# Swapping side chains on a minibinder for an SMI1/KNR4 family protein

The target is an SMI1/KNR4 family protein from Lachnospiraceae, or possibly one domain of it. Its binding site consists mostly of loops and helices, with many acidic side chains set among aromatic and aliphatic ones.

Target sequence: MIDKFISCMKEQGWTVERNEKQRFCLPEPMKSRYTGYPESWVEFVSIVKSMIRGDERAWFLCSEDYDMQGDKAWQWNEWELLSLKAAENDAVWKDEIRKFWDGHLPVFLSLEGGYAYYAISIKEGSIVYGSEPEFEECQTVADSFENFMEKIISKKIRL

Starting binder, a helical protein of 64 residues: MLSRRETRRQIRDEWRRLRLVIILYRLIKRANPGSPAGRITFPEFAAALDAAGVTNDDLERMAA

Computed backbone of the complex, before any changes:
Amino acid sequence: MIDKFISCMKEQGWTVERNEKQRFCLPEPMKSRYTGYPESWVEFVSIVKSMIRGDERAWFLCSEDYDMQGDKAWQWNEWELLSLKAAENDAVWKDEIRKFWDGHLPVFLSLEGGYAYYAISIKEGSIVYGSEPEFEECQTVADSFENFMEKIISKKIRL
Amino acid sequence: MLSRRETRRQIRDEWRRLRLVIILYRLIKRANPGSPAGRITFPEFAAALDAAGVTNDDLERMAA
């Protein structure tokens, strides 16, 4: 599956780098926050070091993107941070935002036309899509990370 | 007092600017591996654009 997905993405003009074969593990505090994430996604990020669209406006989050370094241009949880800033004066709203993101692990970032993401719903294993301005009003688009890759290969989802 | 939706709409110009600056930063880093231009940090780059008076419309044209 992963090799077929990589070949498909390269054919579509994406730049793909492969890892030197080490198993990925989420760093703290993300590991504690997300108590279960699918093996198919772990396999993907263990094999793929980077997968970036040719125009640099969209990419999958990979191992280095989950690094908590302070001066990065963007964060793995950027949509949560943007939402929290909008809600900075509303404690109830901030709590709702944090609860949403406790249950959704981002795996894809898009900057084209506005901030957007795909994320794993931790409880359901499904993939959701959300975009600005109401990031937490998301839509389920695939039943699993494997199904997400299958839909991209079959062009039912266009990245 | 603004609604939640109105609050998000009011800061979207800041979100748009941030996105455009990120896109340009990545293009500059890719085009200049190992050179002085490729060593600029994101905060330095963003500050330089602000100091130069670069508008969001300017950024759209630069990123096109």

All structures and effects on binding described here are computed, not measured. Each design makes one or two swaps in the binder and is compared with the baseline, the best design up to that point.

## Design 1: I11V

Q: I11, on the binder's first helix, rests against the target's A86. What does shortening it to valine do?

A: The swap is predicted to be neutral, and the baseline stands. V11 has no lasting contact, and binder T7 also leaves A86, which suggests that these contacts contribute little.

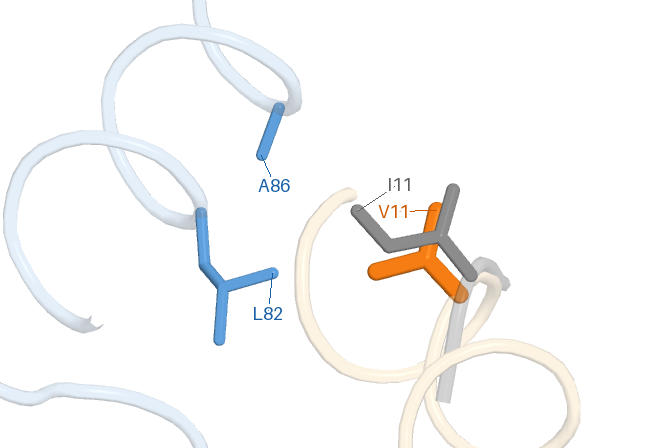
I11V near target L82 and A86, with the old side chain gray, the new one orange and target residues blue. Each close-up shows one of several predicted models, with close polar atoms joined by dashes; the text counts only contacts that most of the models share.

## Design 2: R19I

Q: R19, on the first helix, lies against target L111, G114 and Y115, hydrogen-bonds to the L111 backbone and forms a salt bridge with E132. Can isoleucine take its place?

A: Predicted affinity decreases, so R19 stays. The variant cannot be placed reliably on the target. A likely cause is that isoleucine supplies neither a charge nor a side-chain hydrogen bond.

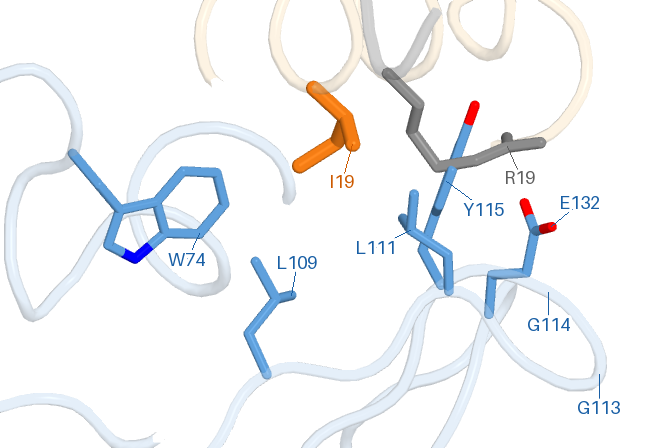
R19I among target L111, G114, Y115 and E132.

## Design 3: R8Y

Q: Early in the first helix, R8 touches target W93, P133 and E134, pairs with E136, and hydrogen-bonds to S83 and the P133 backbone. How does tyrosine fare here?

A: It comes out far behind in the prediction and is dropped. No dependable binding arrangement emerges, but a rigid, uncharged ring probably suits this acidic loop poorly.

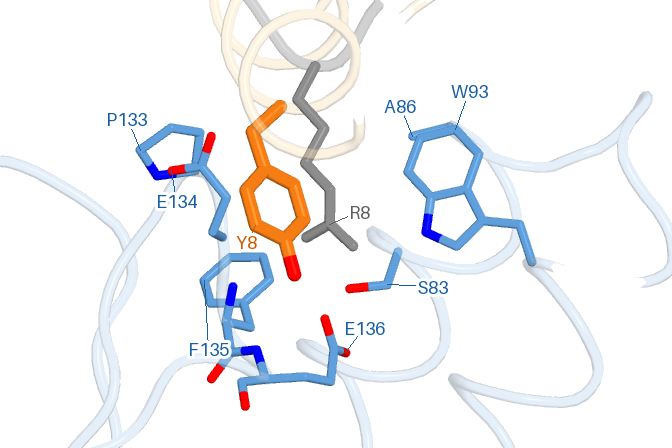
R8Y laid onto the earlier design's pose, near target S83, W93, P133 and E136.

## Design 4: R8K

Q: What if the same arginine, with its links to target S83, P133 and E136, becomes lysine?

A: Predicted affinity increases, and R8K joins the baseline. K8 keeps the E136 salt bridge, the P133 backbone bond and the packing with W93 and P133. It adds A86 but gives up S83 and the packing with E134, while binder R12 loses target E132 and P133. The retained charge probably explains why lysine fits, though the contacts do not explain the gain.

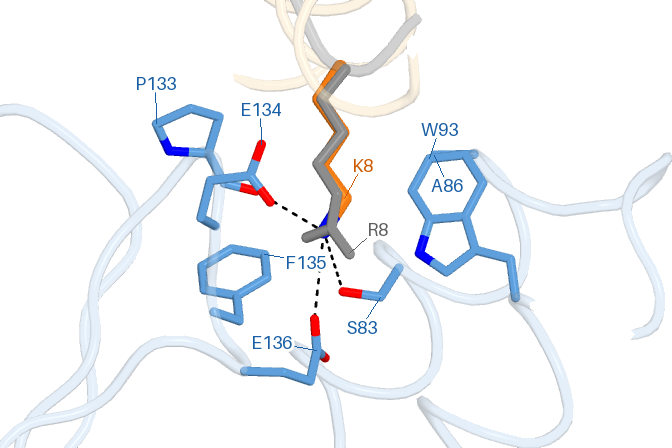
R8K with target A86, W93, P133 and E136.

## Design 5: I22V

Q: I22, on the first helix, nestles among target A73, W74 and L111. What happens with valine, one carbon smaller?

A: The swap is expected to reduce affinity and is not kept. V22 reaches A73 and L111 but misses W74. Looser hydrophobic packing seems to outweigh a new hydrogen bond from binder R26 to the backbone of target E56.

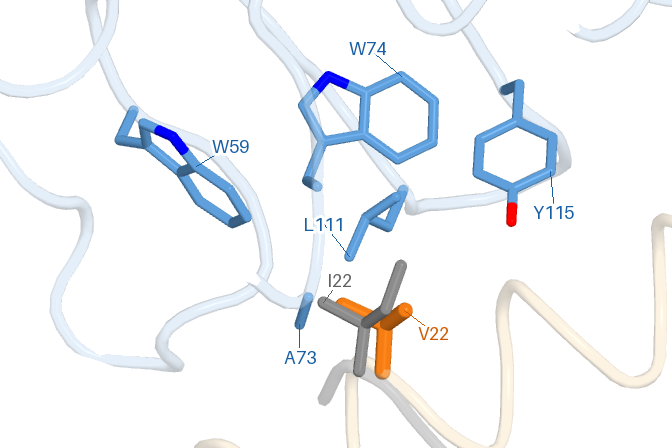
I22V beside target A73, W74 and L111.

## Design 6: F42V

Q: F42, on the second helix, leans on target A73. Does exchanging its ring for valine matter?

A: Valine is expected to hurt, so F42 remains. V42 still meets A73, and binder T41 replaces P43 against target D71. The ring may cover this loop more fully, although the contacts alone do not settle the cause.

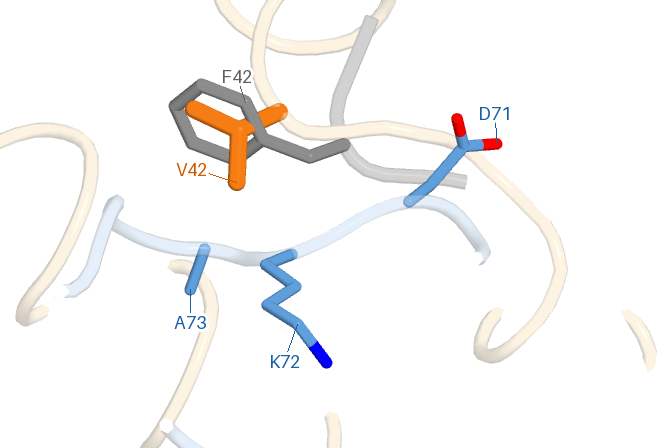
F42V next to target D71, K72 and A73.

## Design 7: F42H

Q: How does histidine, another ring, compare with F42 against target A73?

A: It is predicted to be strongly deleterious, and the baseline is unchanged. The modelled complex is too uncertain to assign contacts. Together with valine, the more polar histidine suggests that this position prefers both bulk and hydrophobicity.

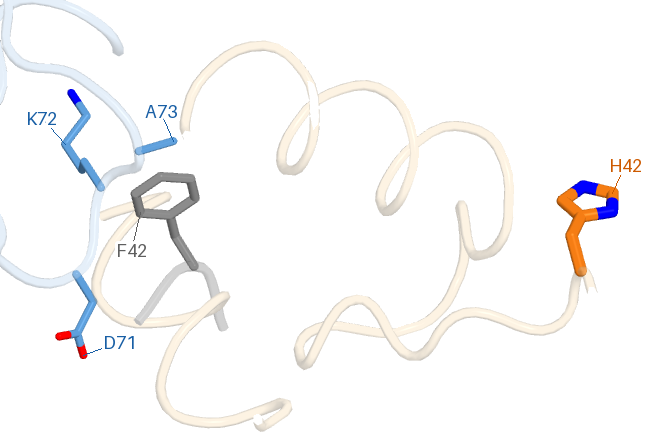
F42H laid onto the earlier design's pose, by target D71, K72 and A73.

## Design 8: L18K

Q: L18, midway along the first helix, sits against target Y115. What does a lysine do there?

A: L18K is expected to enhance affinity and is carried forward with R8K. K18 leaves Y115 and forms a salt bridge with target E78. Pairing with that acid appears to be worth more than the leucine's nonpolar contact.

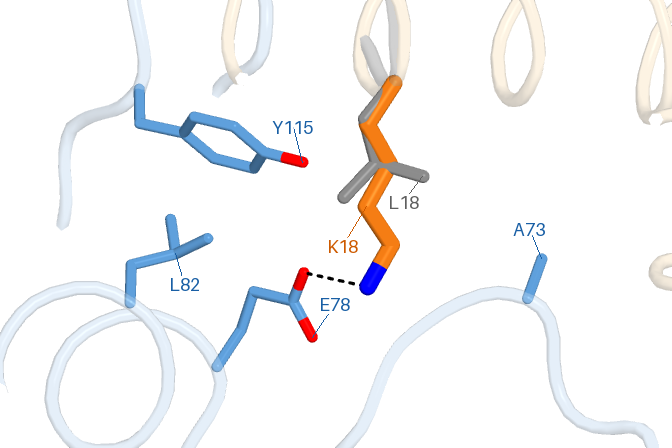
L18K with target E78, L82 and Y115.

## Design 9: W15F and K18L

Q: On the first helix, W15 touches target L82, Y115, E132, P133 and F135, while K18 pairs with E78. What if W15 becomes phenylalanine and K18 returns to leucine?

A: Predicted affinity decreases sharply, and neither swap is kept. The binder's placement is uncertain. Both the smaller ring and the missing charge could contribute, and this design alone cannot separate them.

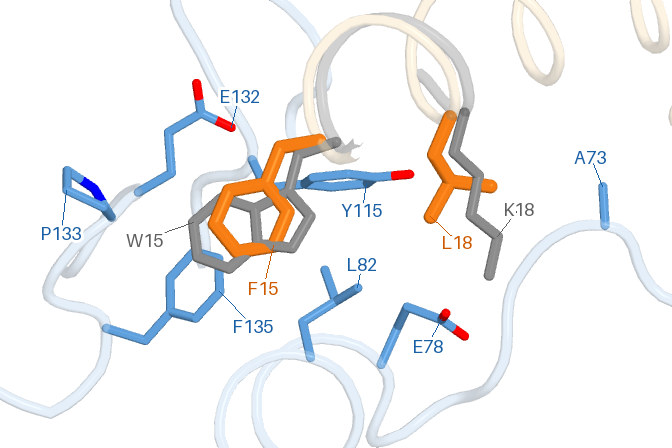
W15F and K18L near target E78, L82, Y115 and F135.

## Design 10: K18R

Q: K18 makes a salt bridge with target E78. Does arginine behave differently?

A: The two come out about level in the prediction, so lysine stays. R18 holds the salt bridge and adds a hydrogen bond to the backbone of target A73. The shared positive charge seems to be what counts.

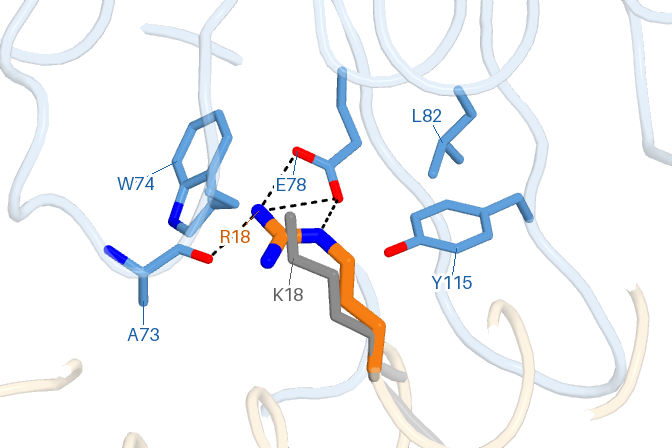
K18R beside target A73 and E78.

## Design 11: I22L

Q: I22 contacts target A73, W74 and L111. What is the effect of its isomer, leucine?

A: Predicted affinity is essentially unchanged, and I22 is retained. L22 meets the same residues, suggesting that reach matters more than branching. Nearby, binder R19 gains a backbone hydrogen bond to target Y115 and loses its salt bridge with E132.

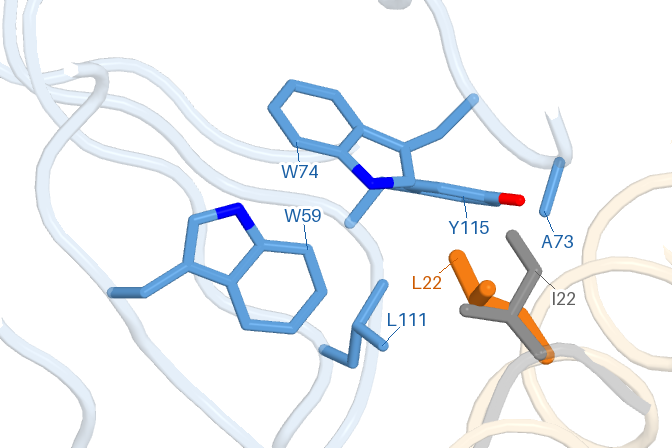
I22L among target A73, W74 and L111.

## Design 12: W15F

Q: W15 spans target L82, Y115, E132, P133 and F135. How does phenylalanine do when K18 is left in place?

A: It comes out behind in the prediction, and W15 stays. F15 keeps only L82 and Y115, and binder R19 loses its salt bridge with target E132. The smaller ring apparently cannot reach the loop carrying P133. The steeper fall in design 9 suggests that K18L added a cost there.

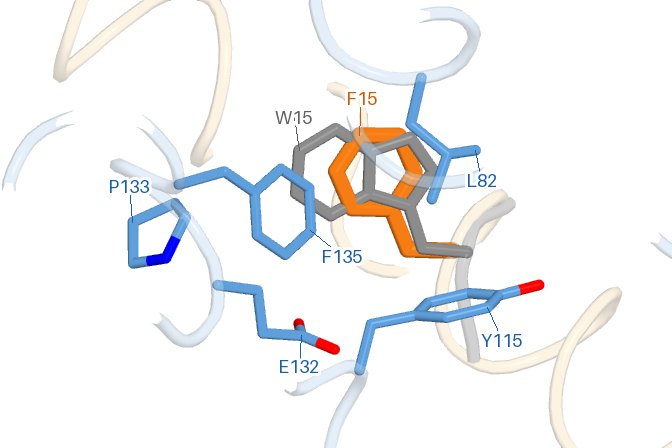
W15F with target L82, Y115, E132, P133 and F135.

## Design 13: I22M and F42P

Q: Binder I22 and F42 both touch target A73, and I22 also meets W74 and L111. What follows from methionine at 22 and proline at 42?

A: The pair is expected to hurt greatly and is discarded. Yet the old contacts survive, with M22 adding target W59 and P42 adding D71 and K72. Binder R19 does lose its hydrogen bond to the L111 backbone. That loss, the missing ring or proline's backbone constraints could be responsible, but neither swap can be singled out.

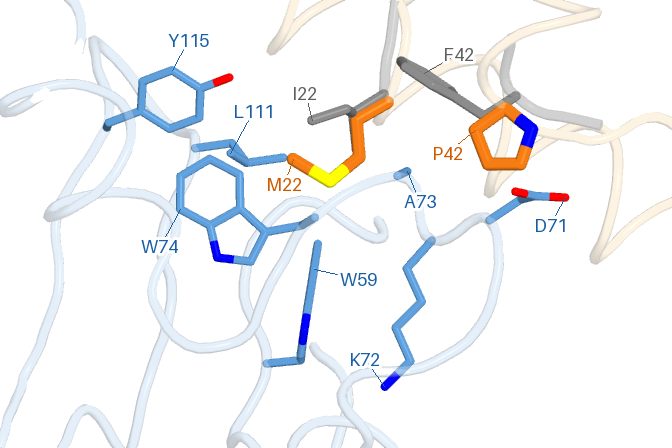
I22M and F42P near target W59, D71, K72, A73 and L111.

## Design 14: T7F

Q: T7, near the start of the first helix, rests on target W93. What does a phenylalanine bring?

A: The swap is predicted to be deleterious, so T7 remains. The binder shifts, leaving F7 only grazing target E56 and R57, in another part of the site. There may be too little room for a large ring beside W93.

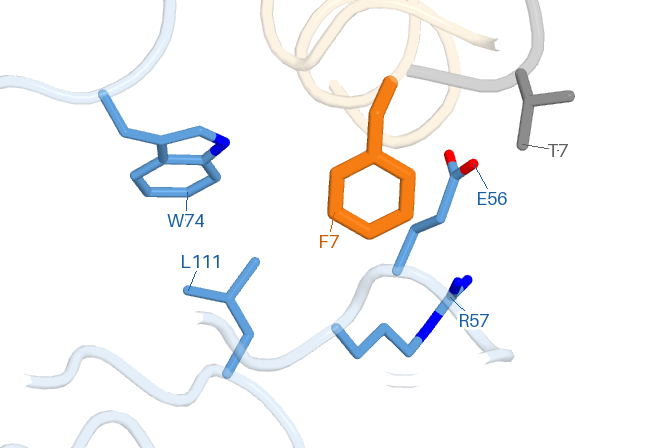
T7F with the old binder laid onto the new pose, near target E56 and R57.

## Design 15: R9E and A63V

Q: R9, on the first helix, has no stable target contact, while A63, on the third, hydrogen-bonds through its backbone to target R57. What do glutamate at 9 and valine at 63 do together?

A: They come out ahead in the prediction, and both enter the baseline. E9 just brushes target P133, V63 preserves the backbone bond, and binder R12 now lies against target E132. E9 might steady its arginine-rich helix, but the contacts offer no clear explanation, and the credit belongs to the pair.

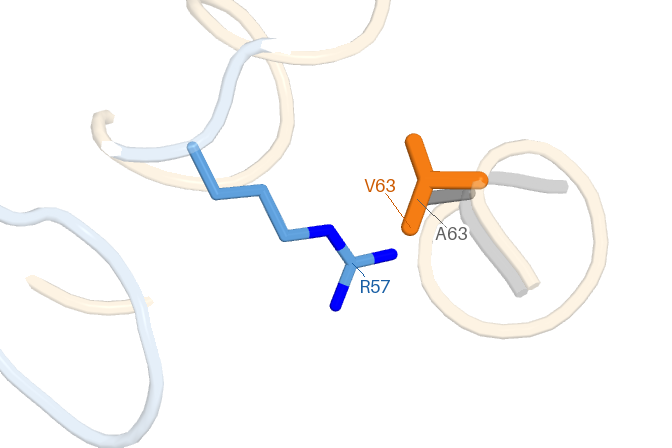
A63V beside target R57.

## Design 16: W15F

Q: In the new baseline, W15 still touches target L82, Y115, E132, P133 and F135. How does phenylalanine fare in this setting?

A: It is expected to reduce affinity markedly, and tryptophan is kept. F15 again holds only L82 and Y115. Binder R12 loses target E132 and P133, and binder K8 loses a salt bridge with target E134. New contacts from binder K8 to target S83 and binder E14 to target K85 seem unable to offset the retreat from that loop.

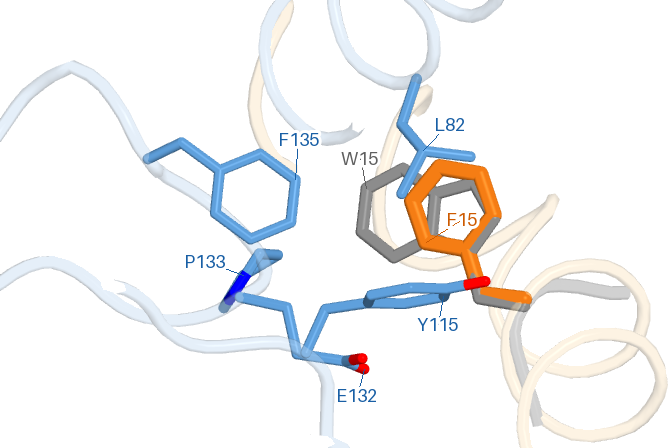
W15F amid target L82, Y115, E132, P133 and F135.

## Design 17: R19K

Q: R19 lies along target L111, G114 and Y115, bonding to the L111 backbone and pairing with E132. What changes with lysine?

A: Predicted affinity decreases, so arginine stays. K19 keeps the packing and the salt bridge but lacks the hydrogen bond to the backbone. As isoleucine also falls behind, the position probably needs arginine's ability to engage an acid and a carbonyl at once.

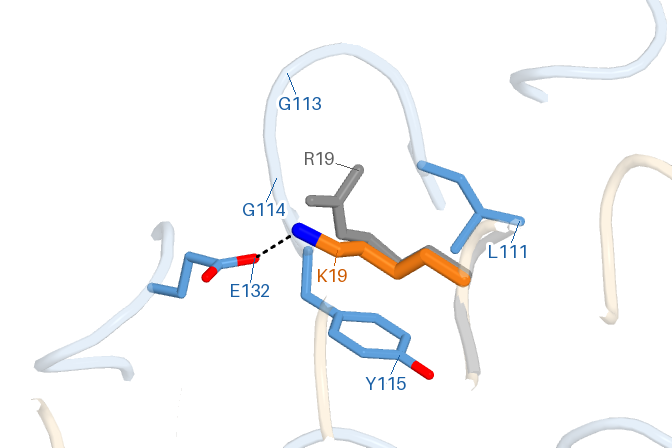
R19K with target L111, G114, Y115 and E132.

## Design 18: K8R

Q: K8 now touches target W93 and P133, hydrogen-bonds to the P133 backbone and pairs with E134 and E136. What does restoring arginine do?

A: The reversal is predicted to be neutral, and K8 stays. R8 keeps those contacts, adding a hydrogen bond to S83 and packing with E134, while binder R26 gains target W74. Lysine's earlier edge may therefore depend on the surrounding sequence.

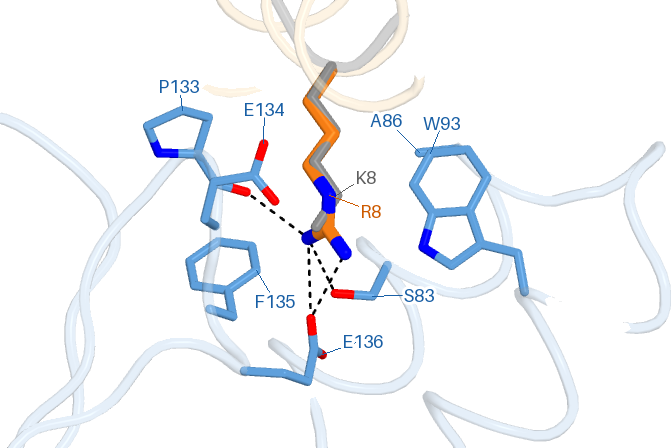
K8R near target S83, W93, P133, E134 and E136.

## The final design

The best overall is design 15, which carries R8K, R9E, L18K and A63V. It comes out far ahead of the starting binder in the prediction, and its interface is modelled with confidence.

Final sequence: MLSRRETKEQIRDEWRRKRLVIILYRLIKRANPGSPAGRITFPEFAAALDAAGVTNDDLERMVA

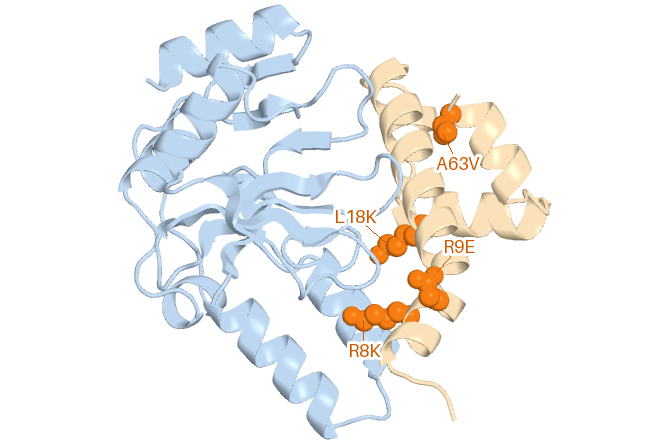
The final complex, with the target pale blue, the binder pale orange and side chains that differ from the start as orange spheres.

## What this target wants from a binder

The predictions favor a long helix that sets positive side chains against the target's acids. Binder position 8 takes lysine or arginine for target E134 and E136, as does position 18 for target E78. Position 19 prefers arginine, which engages both target E132 and the L111 backbone.

Among these charges, the models favor well-fitted hydrophobic groups: tryptophan at 15 to stretch from target L82 and Y115 to the P133 loop, isoleucine or leucine at 22 to reach target W74, and phenylalanine at 42 over target A73. Position 11 tolerates valine, and binder E9 and V63 are favored as a pair.

The predictions argue against uncharged replacements at 8, 18 or 19, smaller side chains at 15, 22 or 42, a polar ring at 42 and a bulky ring at 7. They also disfavor methionine at 22 combined with proline at 42, a reminder that touching more of the target need not raise predicted affinity.